Design review of a nanobody against a Parcubacteria DUF2283 protein

The target was a DUF2283 domain-containing protein from the Parcubacteria group.

Target sequence: MKRKFLKISYEPEADVLRIEMRRGKLYDTIELGNFIIHLDKNLKPLYMEILKAKDFLLKTNQSVLRQIKEPVAVL

Starting nanobody, numbered sequentially rather than by an antibody scheme: QVQLQESGGGLVQAGGSLRLSCAVSGITFSSTSIYWYRQAPGKQRELVAIILVNGNAIYADSAKGRFTISRDNTKNTVYLQMDNLKPEDTAVYYCNAFYDFRSYWGQGTQVTVSS

Predicted complex (target, then binder):
Amino acid sequence: MKRKFLKISYEPEADVLRIEMRRGKLYDTIELGNFIIHLDKNLKPLYMEILKAKDFLLKTNQSVLRQIKEPVAVL
Amino acid sequence: QVQLQESGGGLVQAGGSLRLSCAVSGITFSSTSIYWYRQAPGKQRELVAIILVNGNAIYADSAKGRFTISRDNTKNTVYLQMDNLKPEDTAVYYCNAFYDFRSYWGQGTQVTVSS
Repeated sequence: MKRKFLKISYEPEADVLRIEMRRGKLYDTIELGNFIIHLDKNLKPLYMEILKAKDFLLKTNQSVLRQIKEPVAVL
Repeated sequence: QVQLQESGGGLVQAGGSLRLSCAVSGITFSSTSIYWYRQAPGKQRELVAIILVNGNAIYADSAKGRFTISRDNTKNTVYLQMDNLKPEDTAVYYCNAFYDFRSYWGQGTQVTVSS
């Protein structure tokens, strides 16, 4: 039985956000722009990388914050 | 233990060429993607190129058409061929690998492009 841990980490020197899924030997990769998915020999994901992550995170934050409705302040 | 060692940097005139090498030990090299980054003084480190496990390469816009990344799995070495160099390419160049959920960096090699 495997316990799956989704660990999200950021490496400042590389500006890469990583989503770590399982250990294993890297066999292949899928790339979609700034997104890279690393796969084992059975095409199961090991980890994903988001390149230029600061720009991605900033844009994500701005989008999420626009959609969040703040509660009405009662004074 | 994982080690990455860059070499091949130096002083070159604009329009010249250099080939950087990154020798890698302590990992399963054929199953590891290798990255080249560079850092100019006072600037953040930036991606230059990636050589993926399947042999495909990813290039930053600043590198496209001038730089070529390649790997030799028999020598556990990654190369960065840099052609038509410009003063703005002046930086310390680092190789990087992510292996067993740890990031490993070399010590860097200085590239200086004079006008």

All structures and binding outcomes here were computed predictions, and none was measured in an assay.

Following p.Asp100Tyr in CDR3, the binder was predicted to bind more weakly than its parent, the starting design. Asp100 had formed a salt bridge with target Arg23, whereas tyrosine found no stable partner. Binder Phe101 also traded target Arg22, Arg23 and Tyr47 for Lys7 and Ser9, suggesting that the charge had helped position the loop. Asp100 stayed.

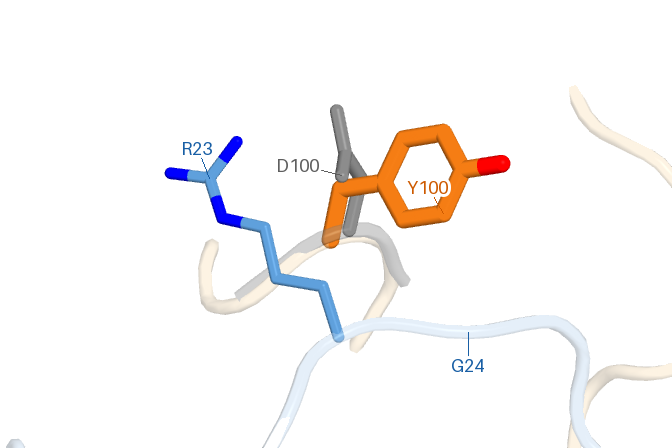
The p.Asp100Tyr site with target Arg23 and Gly24, showing the old side chain in gray, the new one in orange and target residues in blue. The close-ups each come from a single predicted structure, whose polar contacts are dashed; the description keeps to bonds found in a majority of the models.

Our model suggested that p.Leu52Val in CDR2 enhanced recognition of the target. Leucine had only grazed target Thr29 and Glu31, while the shorter valine packed against Asp28 and Thr29. The binder shifted, its framework gaining hydrogen bonds to the backbone of target Pro12 and Glu13 as its Ser31 left target Lys25 and Leu26. A compact side chain may have allowed closer seating. This mutant became the parent.

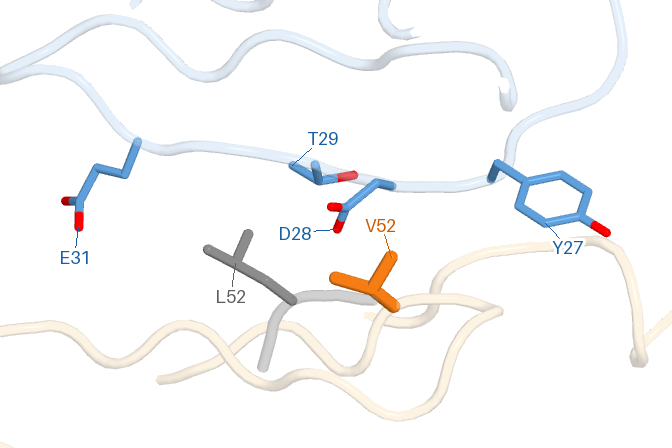
The p.Leu52Val site with target Asp28, Thr29 and Glu31.

The mutant combining p.Ser33Thr in CDR1 with p.Phe98Tyr in CDR3 was expected to bind about as well as the parent. Threonine, like serine, made only glancing contact. Tyrosine kept the packing against target Arg18 and Tyr47 and added a hydrogen bond to Glu20, without net benefit to the pair. Neither mutation was kept.

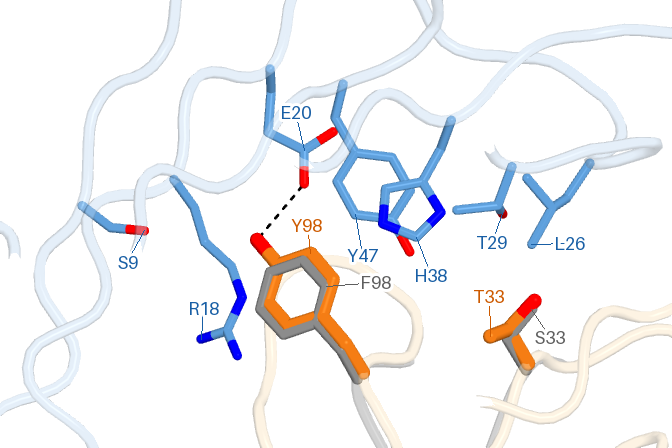
The p.Ser33Thr and p.Phe98Tyr sites with target Arg18, Glu20, Leu26 and Tyr47.

In predicted binding, p.Tyr35Lys in CDR1 left the binder on par with the parent. Tyrosine had hydrogen-bonded to target His38 and Glu49. Lysine formed a salt bridge with Glu49 but lay near target Arg18, whose like charge may have offset the gain. Tyr35 was retained.

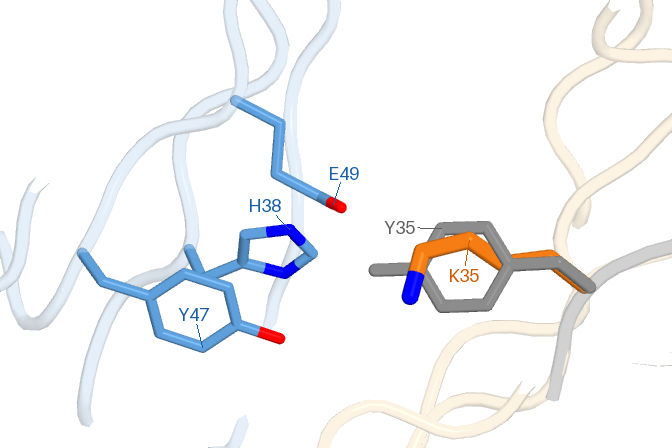
The p.Tyr35Lys site with target His38, Tyr47 and Glu49.

Following p.Ser33Tyr and p.Val52Gln, modelled binding was far weaker. Tyr33 reached target Leu26 and His38, and both new side chains hydrogen-bonded to target Thr29. However, the valine's packing disappeared, binder Val53 left target Leu26 and Tyr27, and binder Asn54 lost its bond to target Asp28. The added bulk probably displaced CDR2, though neither mutation could be blamed alone. Both were dropped.

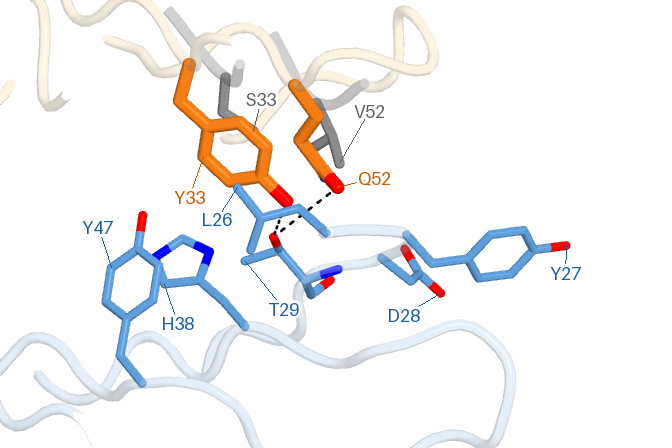
The p.Ser33Tyr and p.Val52Gln sites with target Leu26, Asp28, Thr29 and His38.

Our model suggested that p.Phe98Leu hindered recognition. Leucine still lay against target Arg18 and Tyr47, but a flat aromatic ring may suit their guanidinium and phenol groups better than a branched chain does. Binder Asn54 also lost a hydrogen bond to the backbone of target Tyr27. Phe98 stayed.

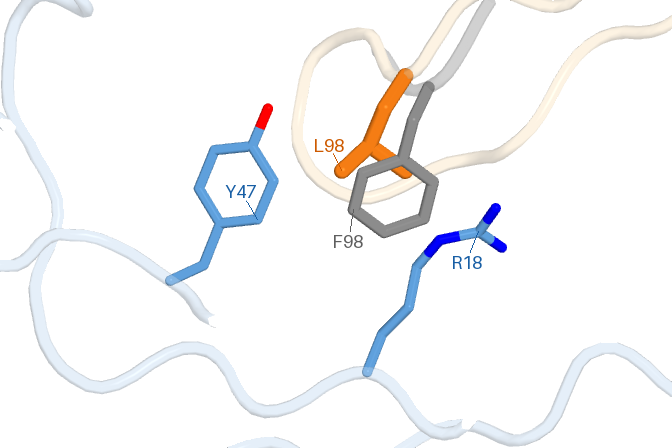
The p.Phe98Leu site with target Arg18 and Tyr47.

The p.Ser33Ala mutant was predicted to bind more avidly than the parent. Alanine itself only brushed target Leu26, His38 and Tyr47, and the new contacts arose nearby. Binder Tyr35 gained a hydrogen bond to target Tyr47, binder Asn54 packed against target Asp28, and binder Val52 replaced Val53 against target Leu26. Removing the hydroxyl perhaps let these neighbours settle. The mutation was carried forward.

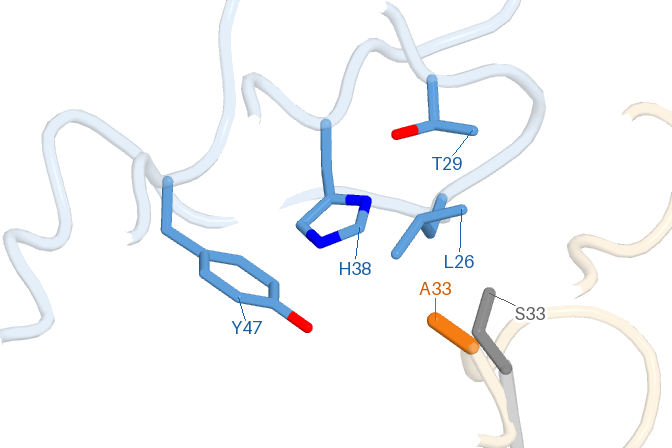
The p.Ser33Ala site with target Leu26, Thr29, His38 and Tyr47.

In computed binding, p.Ser103Asn in CDR3 made the binder inferior to the parent. Serine had hydrogen-bonded to target Glu11, whereas asparagine rested against it and bonded to target Arg18 instead. Binder Trp105 lost its own bond to Glu11, so the longer side chain apparently disturbed the donors around that carboxylate. Ser103 was retained.

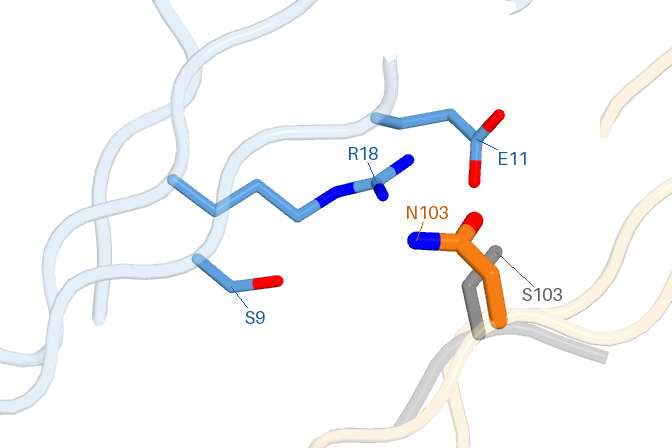
The p.Ser103Asn site with target Glu11 and Arg18.

Following p.Ser30Gln in CDR1 and p.Phe98Pro, predicted binding fell sharply. Gln30 lost serine's faint contact with target Leu26, and Pro98 kept target Arg18 but not Tyr47. Binder Tyr35 and Val52 lost contacts too. Proline removes the aromatic ring and constrains the backbone, making it a plausible cause, but it was not tried alone. Neither mutation was kept.

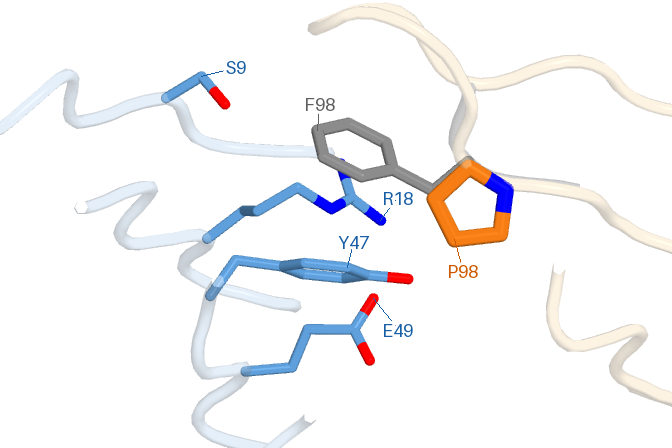
The p.Phe98Pro site with target Arg18, Tyr47 and Glu49.

Our model indicated that p.Ala33Leu impaired recognition. Leucine packed against target Leu26, His38 and Tyr47, which alanine had only skimmed. Yet binder Tyr35 lost its bonds to target His38 and Tyr47, and binder Val52 lost target Leu26. Filling this space seemed to crowd out more useful contacts. Ala33 stayed.

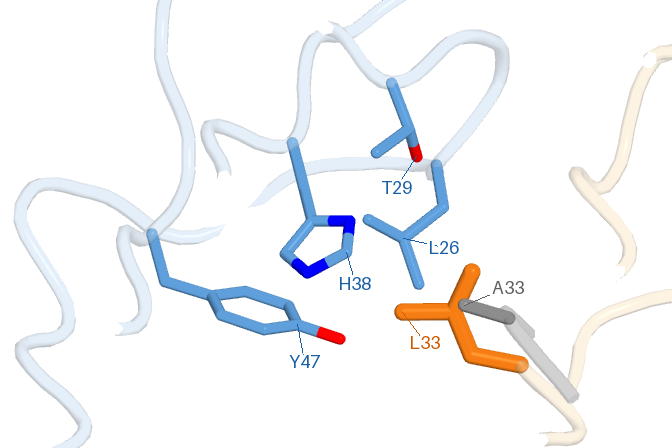
The p.Ala33Leu site with target Leu26, His38 and Tyr47.

The mutant carrying p.Ile50Leu in CDR2 and p.Phe101His in CDR3 was expected to bind more avidly than the parent. Leu50 kept target Ile36 and also reached His38. His101 gave up phenylalanine's packing against target Lys7, Ile8 and Ser9, but met Phe5 and added a hydrogen bond to Glu20, which binder Phe98 now touched as well. Better packing, a polar partner for the carboxylate, or both could explain the gain. This mutant became the parent.

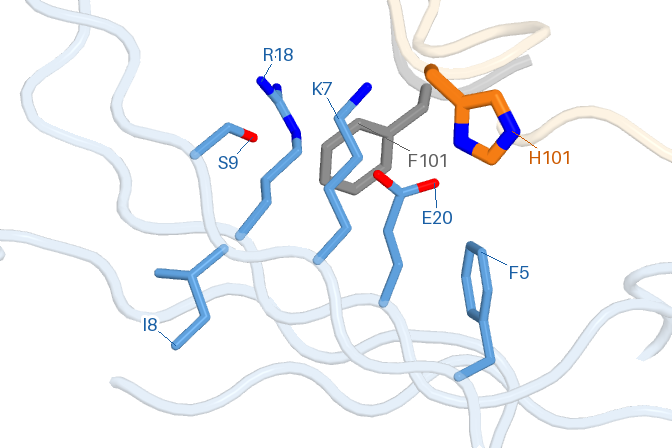
The p.Phe101His site with target Phe5, Lys7, Ser9 and Glu20.

For predicted binding, p.Val53Ala with p.Asn54Ser in CDR2 put the binder level with the parent. Ala53 still packed against target Tyr27, and Ser54 preserved the hydrogen bonds to the Tyr27 backbone and to target Asp28. Smaller side chains thus appeared sufficient here, but the pair was not adopted.

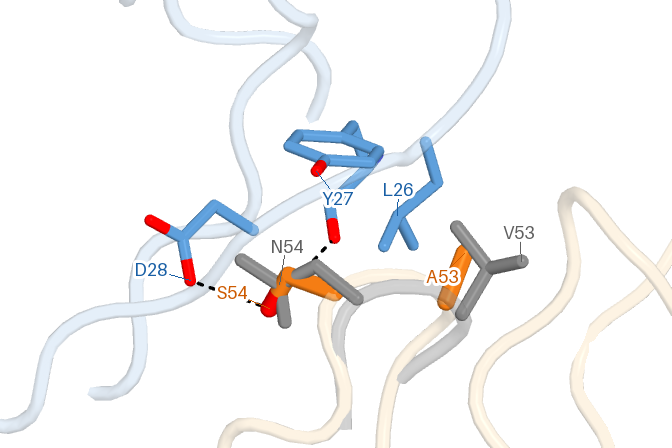
The p.Val53Ala and p.Asn54Ser sites with target Leu26, Tyr27 and Asp28.

Following p.Leu50Ala and p.Phe98Tyr, the binder was predicted to bind far more weakly. Alanine no longer reached target Ile36 or His38, while Tyr98 kept target Arg18 and Tyr47 and again bonded to Glu20. Since Tyr98 had been tolerated in an earlier pair, the lost leucine packing was the likelier cause, although no mutant isolated it. Both were discarded.

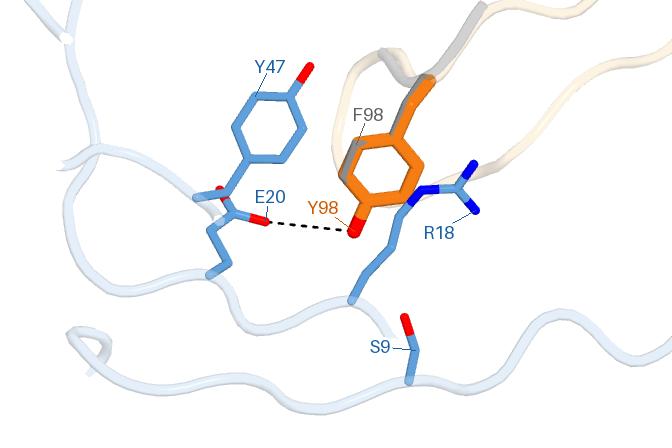
The p.Phe98Tyr site with target Arg18, Glu20 and Tyr47.

Our model suggested that p.Ile58Lys in CDR2 hindered recognition. Isoleucine had covered target Thr29, Ile30, Glu31 and Ile36. Lysine kept only Thr29 and Glu31, forming no salt bridge, and binder Leu50 lost target His38. This patch seemed to reward hydrophobic coverage over charge. Ile58 was retained.

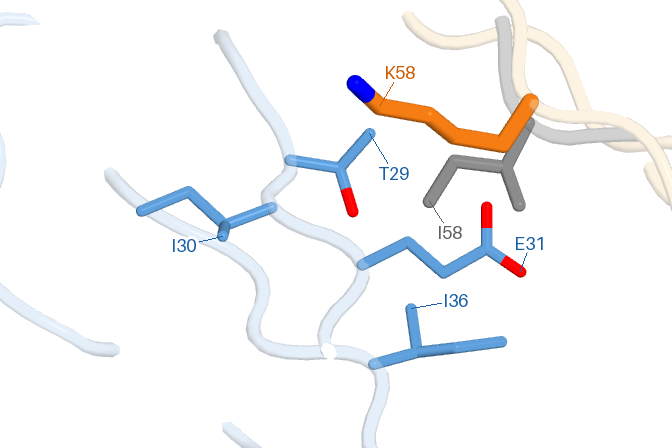
The p.Ile58Lys site with target Thr29, Ile30, Glu31 and Ile36.

The p.Phe98Ser mutant was expected to bind less avidly than the parent. The ring had rested against target Arg18, Glu20 and Tyr47, whereas serine scarcely reached Arg18 and Tyr47, probably leaving a gap. Phe98 stayed.

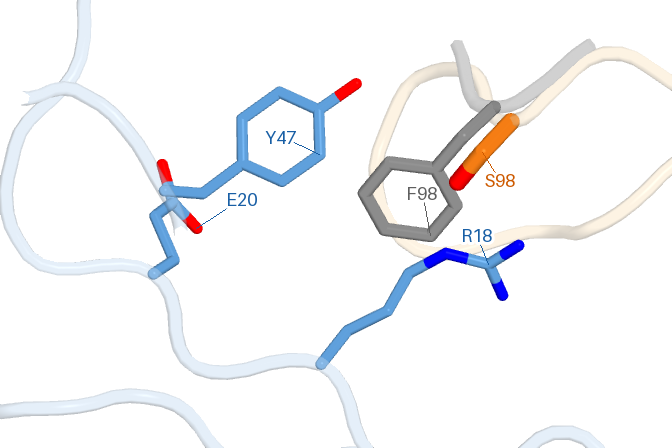
The p.Phe98Ser site with target Arg18, Glu20 and Tyr47.

In modelled binding, p.Tyr35Trp made the binder far inferior to the parent. Tryptophan packed against target His38 and Glu49 but reproduced none of tyrosine's hydrogen bonds to His38, Tyr47 and Glu49. Binder Ser31, Asn56 and Ile58 also lost contacts, suggesting that the larger ring disturbed the surrounding fit. The mutation was dropped.

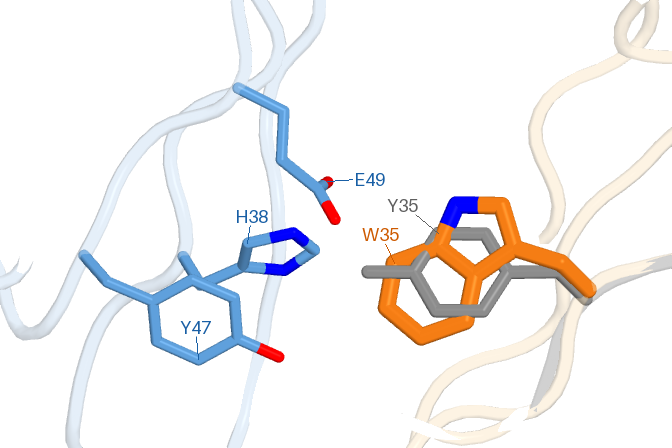
The p.Tyr35Trp site with target His38, Tyr47 and Glu49.

The best design carried p.Ser33Ala, p.Ile50Leu, p.Leu52Val and p.Phe101His. It was predicted to bind far better than the starting nanobody, with a confidently modelled interface.

Final sequence: QVQLQESGGGLVQAGGSLRLSCAVSGITFSSTAIYWYRQAPGKQRELVALIVVNGNAIYADSAKGRFTISRDNTKNTVYLQMDNLKPEDTAVYYCNAFYDHRSYWGQGTQVTVSS

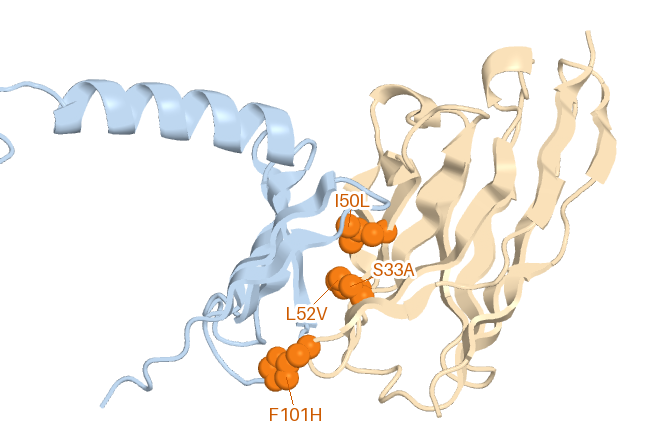
The final complex, with the target in pale blue, the binder in pale orange and side chains that differ from the start as orange spheres.

Overall, the predictions favored aliphatic packing from CDR2: binder Leu50 against target Ile36 and His38, a compact Val52 against target Leu26, Asp28 and Thr29, and binder Ile58 across target Thr29 to Glu31 and Ile36. Binder positions 53 and 54 tolerated smaller residues that preserved contact with target Tyr27 and Asp28. In CDR1, they favored alanine at 33 and a polar partner for target Glu49 at 35, where tyrosine also engaged target His38 and Tyr47 and lysine had matched it in an earlier parent.

In CDR3, the predictions favored an aromatic ring at 98 against target Arg18 and Tyr47, aspartate over tyrosine at 100, and a small donor at 103 that shared target Glu11 with binder Trp105. Binder His101, facing target Glu20, was favored together with Leu50 but never tried alone. The changes they disfavored were bulk at binder position 33, tryptophan at 35, lysine at 58, asparagine at 103 and loss of the ring at 98, along with alanine at 50 and glutamine at 52 on the evidence of paired mutations only.